Reading an antibody interface, mutation by mutation

The starting design is an antibody Fv set against the strands and loops of a Tat pathway signal sequence domain protein from Alphaproteobacteria, possibly just one domain of it. Every structure and binding outcome here is computed, and none has been measured.

Target: MTLARRAAAMALATTVCAGPAFAQDAAPPVEIELNKLEAREGGCQAYLVARNLGGLAHESLRLDVVLFDRDGVIARRLAVEAGPLPAEKTMVKAFVAEGVACEAIGSALLNDVLSCGGDGPCLDAVQVVARPPLTFTK

Starting design: VH: EVQLQESGPGLVKPSETLSLTCTVSGDSFSDSLWNWIRQPPGRALEWMGYISYSGITNYSLSLRSRITISRDTSKNQYSLRLSSVTAADTAMYYCALGDSRDNYLAYWGQGTTVTVSS VL: DIVLTQSPSSLSASVGDRVTITCRASESLSFLAQPALHWFQQKPGKAPKLLIYLASSLQSGVPSRFSGSGSGTDFTLTISSLQPEDFATYYCQQDQDSSRTFGQGTKLEIK

In silico complex, binder last:
């Protein structure tokens, strides 16, 4: 009995792992755009363009919004209901920042999302943008 | 807890100025809107106006020419002045405010009655 | 200004009844981020008490027999099983236009 030996050429398979690409592929499904500020008696009306880019409807989407003045001091904090927001729908929502002049607003912060009608941390469901010169961060 | 108390004269003569003060105590919400609301006897509530912490005011259209709301942040007080009063200004007067994030009128004083009479 | 009209102006009911009060706005309250329509209870000689905010949200400490619904121009306050302490006057209020407008009130009396 003769042992036949076959040398198998080992091909080195390189697995390319795109490490942080998973985080980028999980972009928040809801985009809230701070689109416009409009002067009102006693305050400032803000317009939001809410885009649900995902397949999950949000019956409620309560945004904890902080407005800073031009010196970075808190000028107003308010809860804004941006829902209901059906799946794959874009809607215009508005709120009034009473007691703040539009010219006095330097920036806005999405501090938290208080409810989102879905599973998991509600803040992770929302990304924010603004039309320049407006500033809206998370 | 936030507590509100109105104070001021209960009787004001026609053509004079009604002047009231609201004192806020307890856990205050300095970034809230400070409202005045009145209620004539047997009638509906009527919002008069508000002032913000930064001093921005908003007055009801019907009262705008006669009303001034002001505040003294060092004393947690705000004041109502209503000029040129008539018998139609006889009412219960309330101060009210919302919490720091929501401007729903959740906190009310007990009210003070003002009668406009000769 | 936005005008709020309540119906009925008064009603009589018995303990245990289901009561419905409506509020109609002269223009839609849905354009801003949510319905800026709130409900208050006022007992004789007392300050108003907030019951419902944003049409349907129950204020802390308010019994669950109170509920609100509606959108656009038409809103409803419901008391599912009337209790003795619920006999009062009820007001709707809006703040969409930066003013605060109250309805004329609905007086709920014991039958």
């Amino acid at each position: 009995m003769t042992l036949a030996r076959r040398a198998a050429a080992m091909a080195l398979a390189t697995t390319v792992c795109a490490g942080p690409a998973f985080a980028q592929d999980a972009a928040p499904p809801v985009e809230i755009e701070l689109n416009k500020l409009e002067a009102r008696e006693g305050g400032c009306q803000a317009y939001l363009v809410a885009r649900n880019l995902g397949g999950l409807a949000h019956e409620s989407l309560r945004l904890d919004v902080v407005l800073f003045d031009r010196d970075g001091v808190i000028a107003r904090r308010l809860a804004v209901e941006a829902g209901p927001l059906p799946a794959e729908k874009t809607m215009v929502k508005a709120f009034v920042a009473e007691g703040v002049a539009c010219e006095a607003i330097g920036s806005a912060l999405l501090n938290d999302v208080l409810s989102c009608g879905g599973d998991g941390p509600c803040l992770d469901a929302v990304q924010v943008v603004a039309r320049p010169p407006l500033t809206f961060t998370k | 807890e936030v507590q509100l108390q109105e104070s001021g004269p209960g009787l004001v003569k026609p053509s004079e100025t009604l002047s009231l003060t609201c004192t806020v105590s307890g856990d205050s919400f300095s970034d809230s809107l400070w409202n005045w609301i009145r209620q004539p006897p047997g009638r509906a509530l009527e919002w008069m106006g508000y002032i913000s912490y930064s001093g921005i005011t908003n007055y009801s259209l019907s009262l705008r020419s006669r009303i001034t709301i002001s505040r003294d942040t060092s004393k947690n007080q705000y004041s109502l002045r209503l000029s040129s009063v008539t018998a139609a200004d006889t009412a219960m007067y309330y101060c009210a405010l919302g919490d720091s994030r929501d401007n729903y009128l959740a906190y009310w004083g007990q009210g003070t009655t003002v009668t406009v009479s000769s | 200004d936005i005008v709020l009209t309540q119906s009925p102006s008064s009603l009589s009911a018995s303990v245990g009844d289901r009561v419905t009060i409506t509020c109609r706005a002269s223009e839609s309250l849905s354009f801003l981020a949510q319905p800026a329509l709130h409900w208050f209870q006022q007992k004789p000689g007392k300050a108003p008490k907030l019951l419902i905010y944003l049409a349907s949200s129950l204020q802390s400490g308010v019994p669950s027999r109170f509920s609100g619904s509606g959108s656009g121009t038409d809103f409803t306050l419901t008391i599912s099983s009337l209790q003795p302490e619920d006999f009062a006057t009820y007001y709707c209020q809006q703040d969409q236009d930066s003013s605060r407008t109250f309805g004329q009130g609905t007086k709920l009396e014991i039958k």

Residues are numbered sequentially along each chain, not by an antibody scheme. Heavy-chain CDR-H2 lies against the target's loop glycines G42 and G99, while CDR-H3 meets the target's R62, D64 and the stretch from R76 to A79. Light-chain CDR-L1 rests on the target's E81 and A94. The target's E98 touches heavy-chain L33 and Y50 and forms a salt bridge with light-chain R100. This design is the current lead as the trials begin.

Trial 1. Heavy-chain S52A alters a CDR-H2 serine that sits against the target's G99 and hydrogen bonds to its backbone. Is the variant predicted to hold onto the target as well as before? Result: yes, about as well, and the current lead stays. Alanine loses the hydrogen bond but still touches G99, and heavy-chain I56 gains contact with the target's V100 and A101. The hydroxyl seems dispensable, or the added contact offsets its loss.

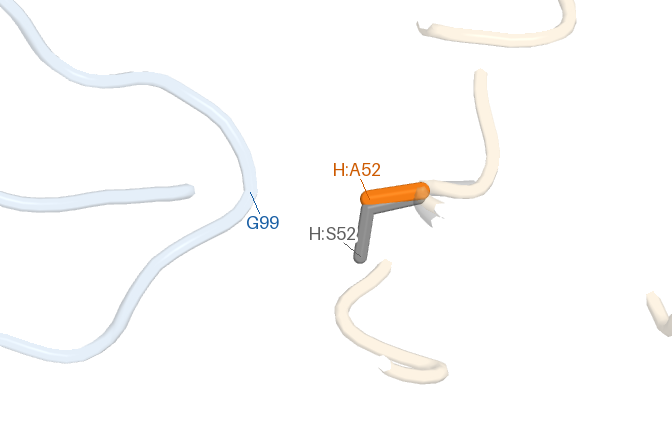
Heavy-chain S52A beside the target's G99, with the old side chain gray, the new one orange and target residues blue. These views use one predicted model apiece and draw its polar contacts as dashes; the discussion ignores those that don't recur across predictions.

Trial 2. Heavy-chain S30R/D31V and light-chain F31Y change CDR-H1 and CDR-L1 together. Heavy-chain S30 has no steady target contact, heavy-chain D31 makes a backbone hydrogen bond to the target's R76, and light-chain F31 grazes the target's Q45, Y47 and A94. Do these mutations make the modelled association less stable? Result: no, it becomes more stable, and all three enter the current lead. The valine keeps the backbone bond, neither the arginine nor the tyrosine finds a steady partner, and heavy-chain S100 loses its bond to the target's R76. These contacts do not explain the gain, and no single mutation can be credited.

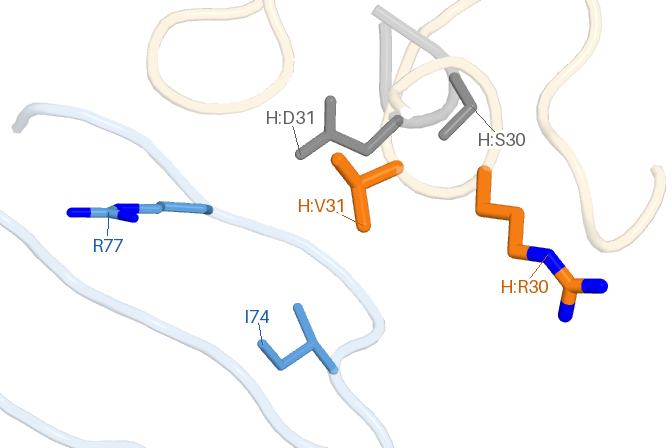
Heavy-chain S30R/D31V with the target's I74 and R77.

Trial 3. Heavy-chain I56V trims one carbon from a CDR-H2 residue lying against the target's G42 and G99. Can you order it without expecting to lose binding? Result: yes, binding is predicted to improve, and V56 joins the current lead. Valine keeps both glycine contacts and also meets the target's V100. Glycines leave the backbone exposed, so a shorter nonpolar side chain may settle more closely against these loops.

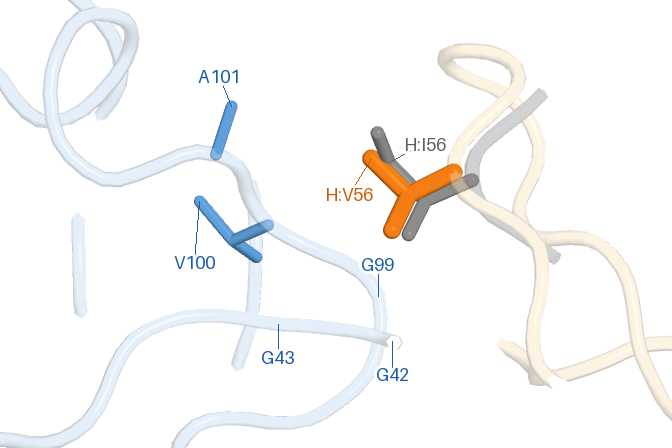
Heavy-chain I56V among the target's G42, G43, G99, V100 and A101.

Trial 4. Heavy-chain S54Y puts an aromatic ring in place of a CDR-H2 serine that hydrogen bonds to the backbone of the target's G99. Which label fits its predicted effect: beneficial, detrimental or neutral? Result: beneficial, and Y54 is carried forward. Tyrosine gives up the serine's bond but hydrogen bonds to the target's D69 and nestles against D69, A75 and V100. Heavy-chain R30 now forms a salt bridge with the target's D71 and heavy-chain V31 meets the target's A75, while light-chain Q34 loses contact with the target's E81. Tyrosine probably suits this patch because its ring covers nonpolar residues while its hydroxyl reaches an acid.

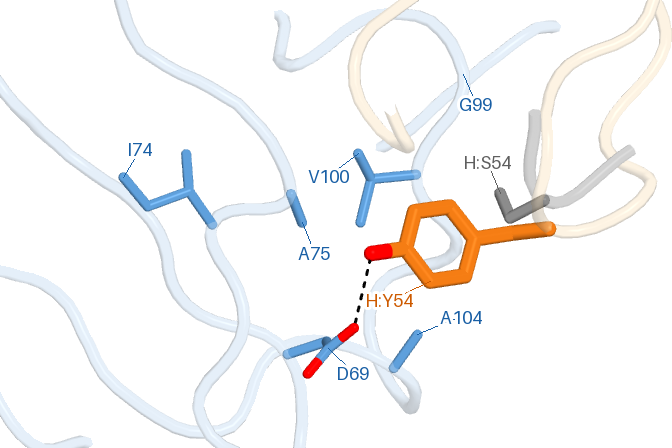
Heavy-chain S54Y with the target's D69, I74, A75, G99, V100 and A104.

Trial 5. Heavy-chain N58R/R101Y/N103S changes CDR-H2 and CDR-H3. In the current lead, N58 lies against the target's G42, R101 makes a backbone hydrogen bond to the target's R76, and N103 only brushes that arginine. Is this binder predicted to be stickier? Result: no, less sticky, so the mutations are dropped. Heavy-chain R58 keeps the G42 contact and bonds to the backbone of the target's E41. Heavy-chain Y101 bonds to the target's D64 and leans on R77, while heavy-chain S103 makes only glancing contact. The backbone bond to R76 disappears, as does a hydrogen bond from light-chain S98 to the target's E98. Those losses may outweigh the new bonds, but this trial cannot separate the three mutations.

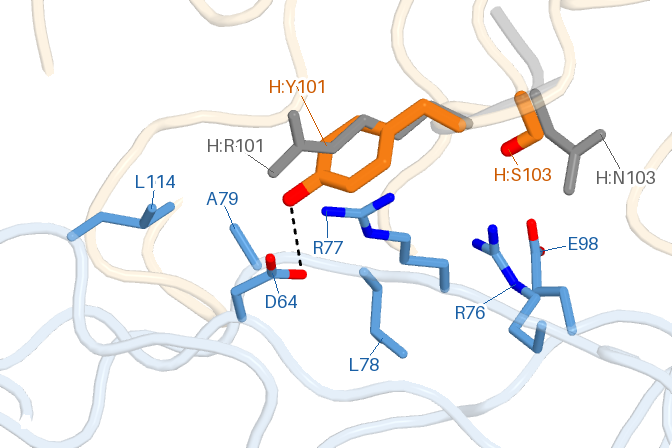
Heavy-chain R101Y/N103S with the target's D64, R76, R77, L78, A79, E98 and L114.

Trial 6. Heavy-chain Y54W enlarges the ring that bonds to the target's D69 and also touches A75 and V100. Does it compromise predicted binding? Result: yes, and the tyrosine stays. Tryptophan keeps the A75 and V100 contacts and reaches the target's helical A104, but no longer engages D69. Heavy-chain T57 gains a backbone bond to the target's G42, yet heavy-chain R30 loses its salt bridge to the target's D71 and heavy-chain V56 parts from the target's V100. Ring size apparently cannot substitute for a well-placed hydroxyl.

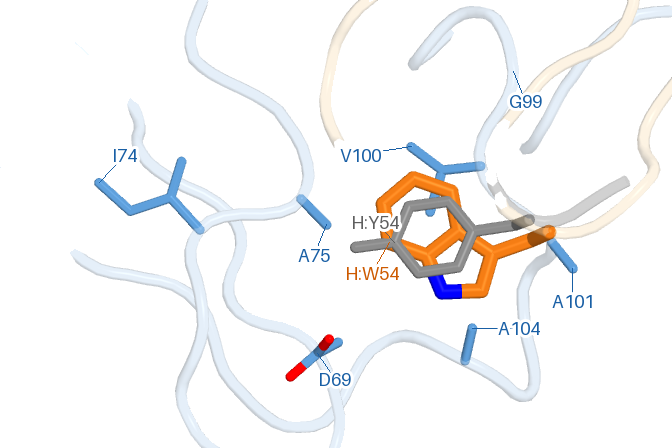
Heavy-chain Y54W with the target's D69, I74, A75, G99, V100, A101 and A104.

Trial 7. Heavy-chain R30S restores the original serine in CDR-H1. In the current lead, the arginine forms salt bridges with the target's D69 and D71 and touches V73. Is the variant predicted to hold on as well as before? Result: no, it holds on less well, and R30 is kept. Serine makes no steady contact, presumably being too short to reach the acids and lacking the charge to attract them. This isolates the arginine's value in the current lead, although it does not show what drove trial 2.

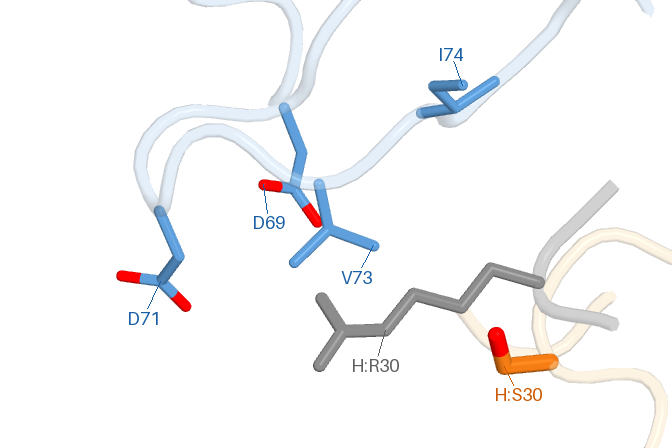
Heavy-chain R30S with the target's D69, D71, V73 and I74.

Trial 8. Heavy-chain L33F/S52D comes with light-chain D97N in CDR-L3. Heavy-chain L33, in CDR-H1, rests on the target's E98, heavy-chain S52 bonds to the backbone of the target's G99, and light-chain D97 skims the target's R40. Does the modelled association become less stable? Result: yes, far less stable, and the current lead stands. The binder adopts a different pose, with heavy-chain F33 against the target's L53, G54 and E88, heavy-chain D52 bonded to the backbone of the target's G55, and light-chain N97 just reaching the target's K89. Added bulk or negative charge near E98 could disfavor the original site, but no one mutation can be blamed.

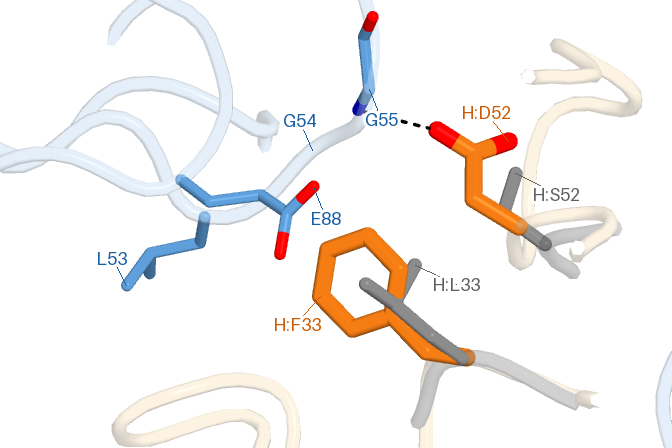
Heavy-chain L33F/S52D with the target's L53, G54, G55 and E88, the two binders superimposed.

Trial 9. Heavy-chain L33W alone replaces the leucine resting on the target's E98. Can you order it and expect to keep binding strength? Result: no, binding is predicted to drop, and L33 remains. Tryptophan lies against the target's G99 instead, and the pose shifts. Light-chain Y31 and L32 pick up the target's R77, and L32 also meets D64. However, heavy-chain Y50 loses its bond to the backbone of the target's G42, and light-chain S98 loses its bond to the target's E98. The large ring probably does not fit the leucine's space and nudges the binder aside.

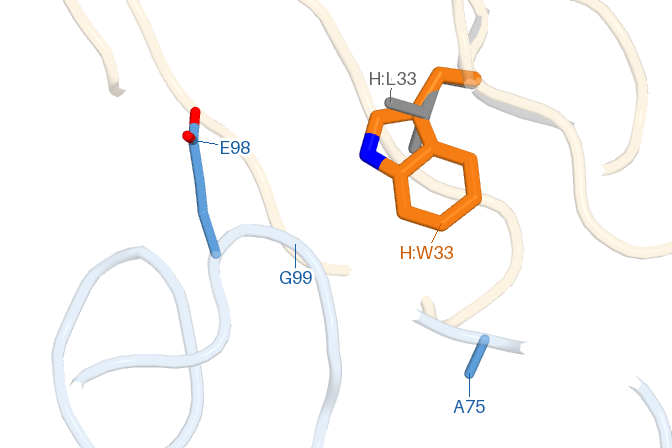
Heavy-chain L33W with the target's A75, E98 and G99, the two binders superimposed.

Trial 10. Heavy-chain L33Q/N103S is paired with light-chain S98T. Heavy-chain L33 touches the target's E98, light-chain S98 hydrogen bonds to the same glutamate, and heavy-chain N103 grazes the target's R76. Would you predict a beneficial, detrimental or neutral effect? Result: strongly detrimental, and none is kept. The pose shifts, heavy-chain Q33 and S103 have no steady contact, and light-chain T98 touches E98 without the hydrogen bond. Heavy-chain V31, Y50 and Y54 lose contacts with the target's A75, G42 and V100, respectively. Disturbing two partners of E98 may unseat the binder, though the individual effects are unknown.

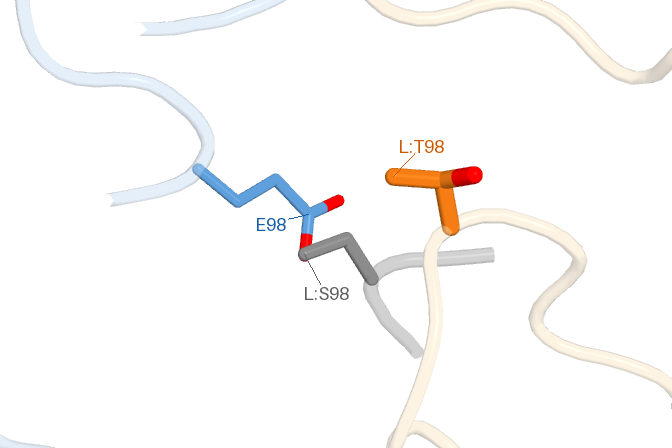
Light-chain S98T beside the target's E98, the two binders superimposed.

Trial 11. Heavy-chain L33H/Y54F is combined with light-chain Q34Y in CDR-L1. Heavy-chain L33 lies on the target's E98, heavy-chain Y54 bonds to the target's D69 and covers A75 and V100, and light-chain Q34 is in faint contact with the target's R62. Is the binder predicted to become stickier? Result: no, much less sticky, and the current lead is unchanged. The variant cannot be placed reliably, so there are no new contacts to read. Phenylalanine lacks the hydroxyl that bonds to D69, and histidine replaces a nonpolar side chain with a polar ring, but any of the three mutations could contribute.

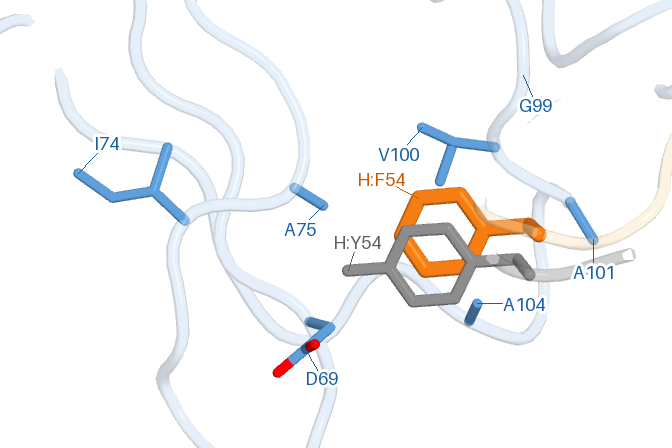
Heavy-chain Y54F with the target's D69, I74, A75, G99, V100, A101 and A104, the two binders superimposed.

Trial 12. Heavy-chain V56D puts an acid where valine touches the target's G42, G99, V100 and A101. Is predicted binding compromised? Result: yes, severely, and V56 stays. No dependable binding arrangement emerges. Isoleucine and valine both sit on this uncharged patch, whereas aspartate would probably have to shed water there with no positive partner in return.

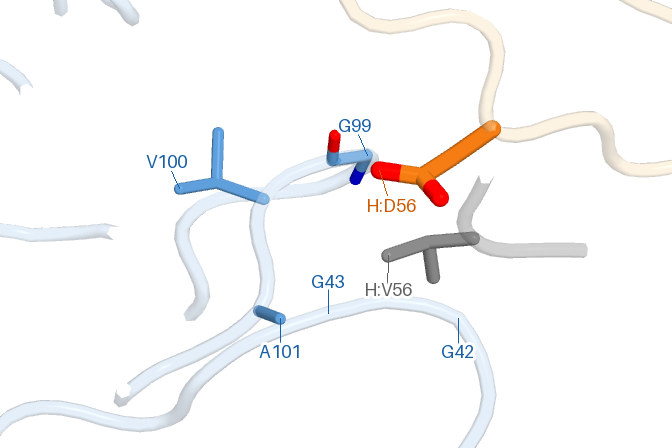
Heavy-chain V56D with the target's G42, G43, G99, V100 and A101.

Trial 13. Heavy-chain N58R, now by itself, replaces the asparagine lying against the target's G42. Is this variant expected to hold on as well as the current lead? Result: yes, about as well, and N58 is retained. Arginine keeps the G42 contact and adds a hydrogen bond to the backbone of the target's E41, for no clear gain. The drop in trial 5 therefore probably involves heavy-chain R101Y, N103S or the combination of mutations.

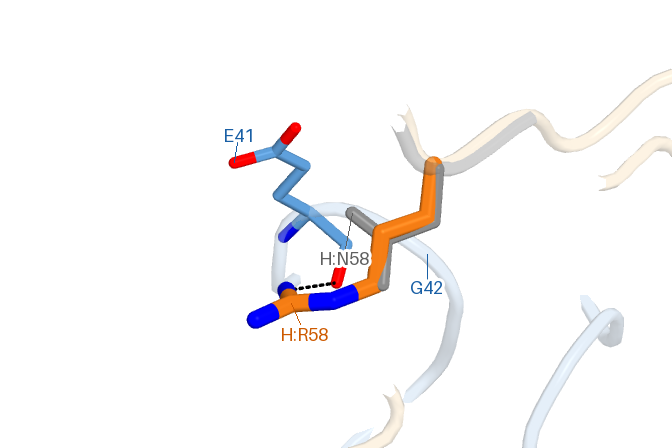
Heavy-chain N58R beside the target's E41 and G42.

Trial 14. Heavy-chain S52I puts a branched nonpolar side chain in place of the serine that touches and bonds to the target's G99. Does it make the modelled association less stable? Result: yes, much less stable, and the serine remains. The variant has no trustworthy position on the target. Alanine also lacks the hydroxyl yet is tolerated in the starting design, so crowding against the G99 loop is the likelier cause.

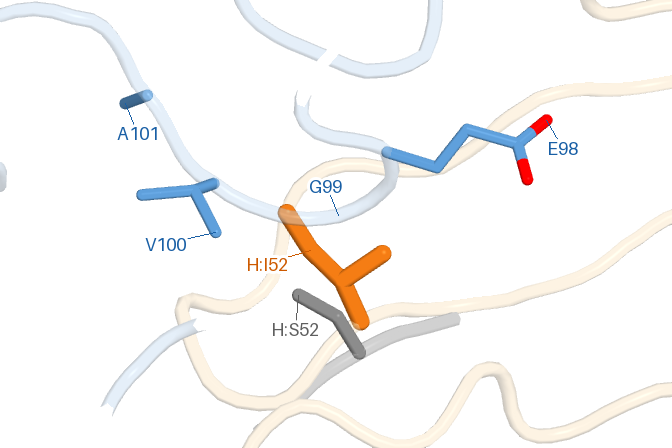
Heavy-chain S52I with the target's E98, G99, V100 and A101, the two binders superimposed.

The best design overall is the one from trial 4, carrying heavy-chain S30R/D31V/S54Y/I56V and light-chain F31Y. It is predicted to bind far better than the starting design, with a confidently modelled interface.

Final design: VH: EVQLQESGPGLVKPSETLSLTCTVSGDSFRVSLWNWIRQPPGRALEWMGYISYYGVTNYSLSLRSRITISRDTSKNQYSLRLSSVTAADTAMYYCALGDSRDNYLAYWGQGTTVTVSS VL: DIVLTQSPSSLSASVGDRVTITCRASESLSYLAQPALHWFQQKPGKAPKLLIYLASSLQSGVPSRFSGSGSGTDFTLTISSLQPEDFATYYCQQDQDSSRTFGQGTKLEIK

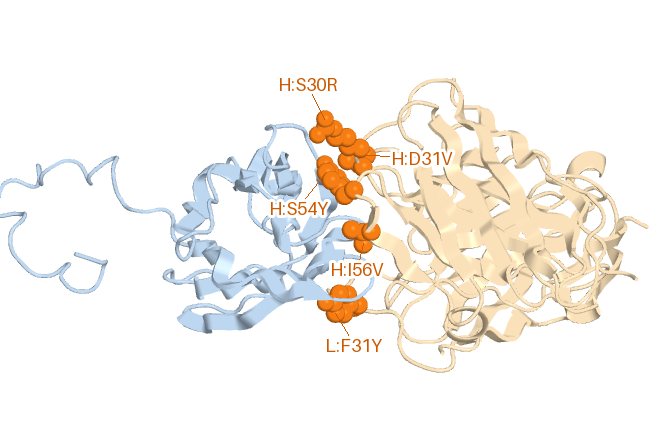
The whole final complex, with the target pale blue, the binder pale orange and side chains that differ from the start as orange spheres.

For this target, the predictions favor a positive charge at heavy-chain 30, where arginine reaches the target's D69 and D71, and tyrosine at heavy-chain 54, bonding to D69 while covering A75 and V100. Against the target's G42 and G99 loops, they favor a small residue at heavy-chain 52 and a compact nonpolar one, valine, at 56. Heavy-chain 58 accepts asparagine or arginine.

Around the target's E98, the predictions favor keeping leucine at heavy-chain 33, with light-chain S98 and R100 as polar partners. The final model also has heavy-chain Y50, R64 and R101 engaging the target's G42, E41 and R76, respectively, heavy-chain V31 against the target's I74 to R76, and CDR-L1 on the target's E81, A94 and F95, though none of these is tested alone. The changes to avoid are bulk at heavy-chain 52, an acid at 56, tryptophan at 33 or 54, and loss of the arginine at 30.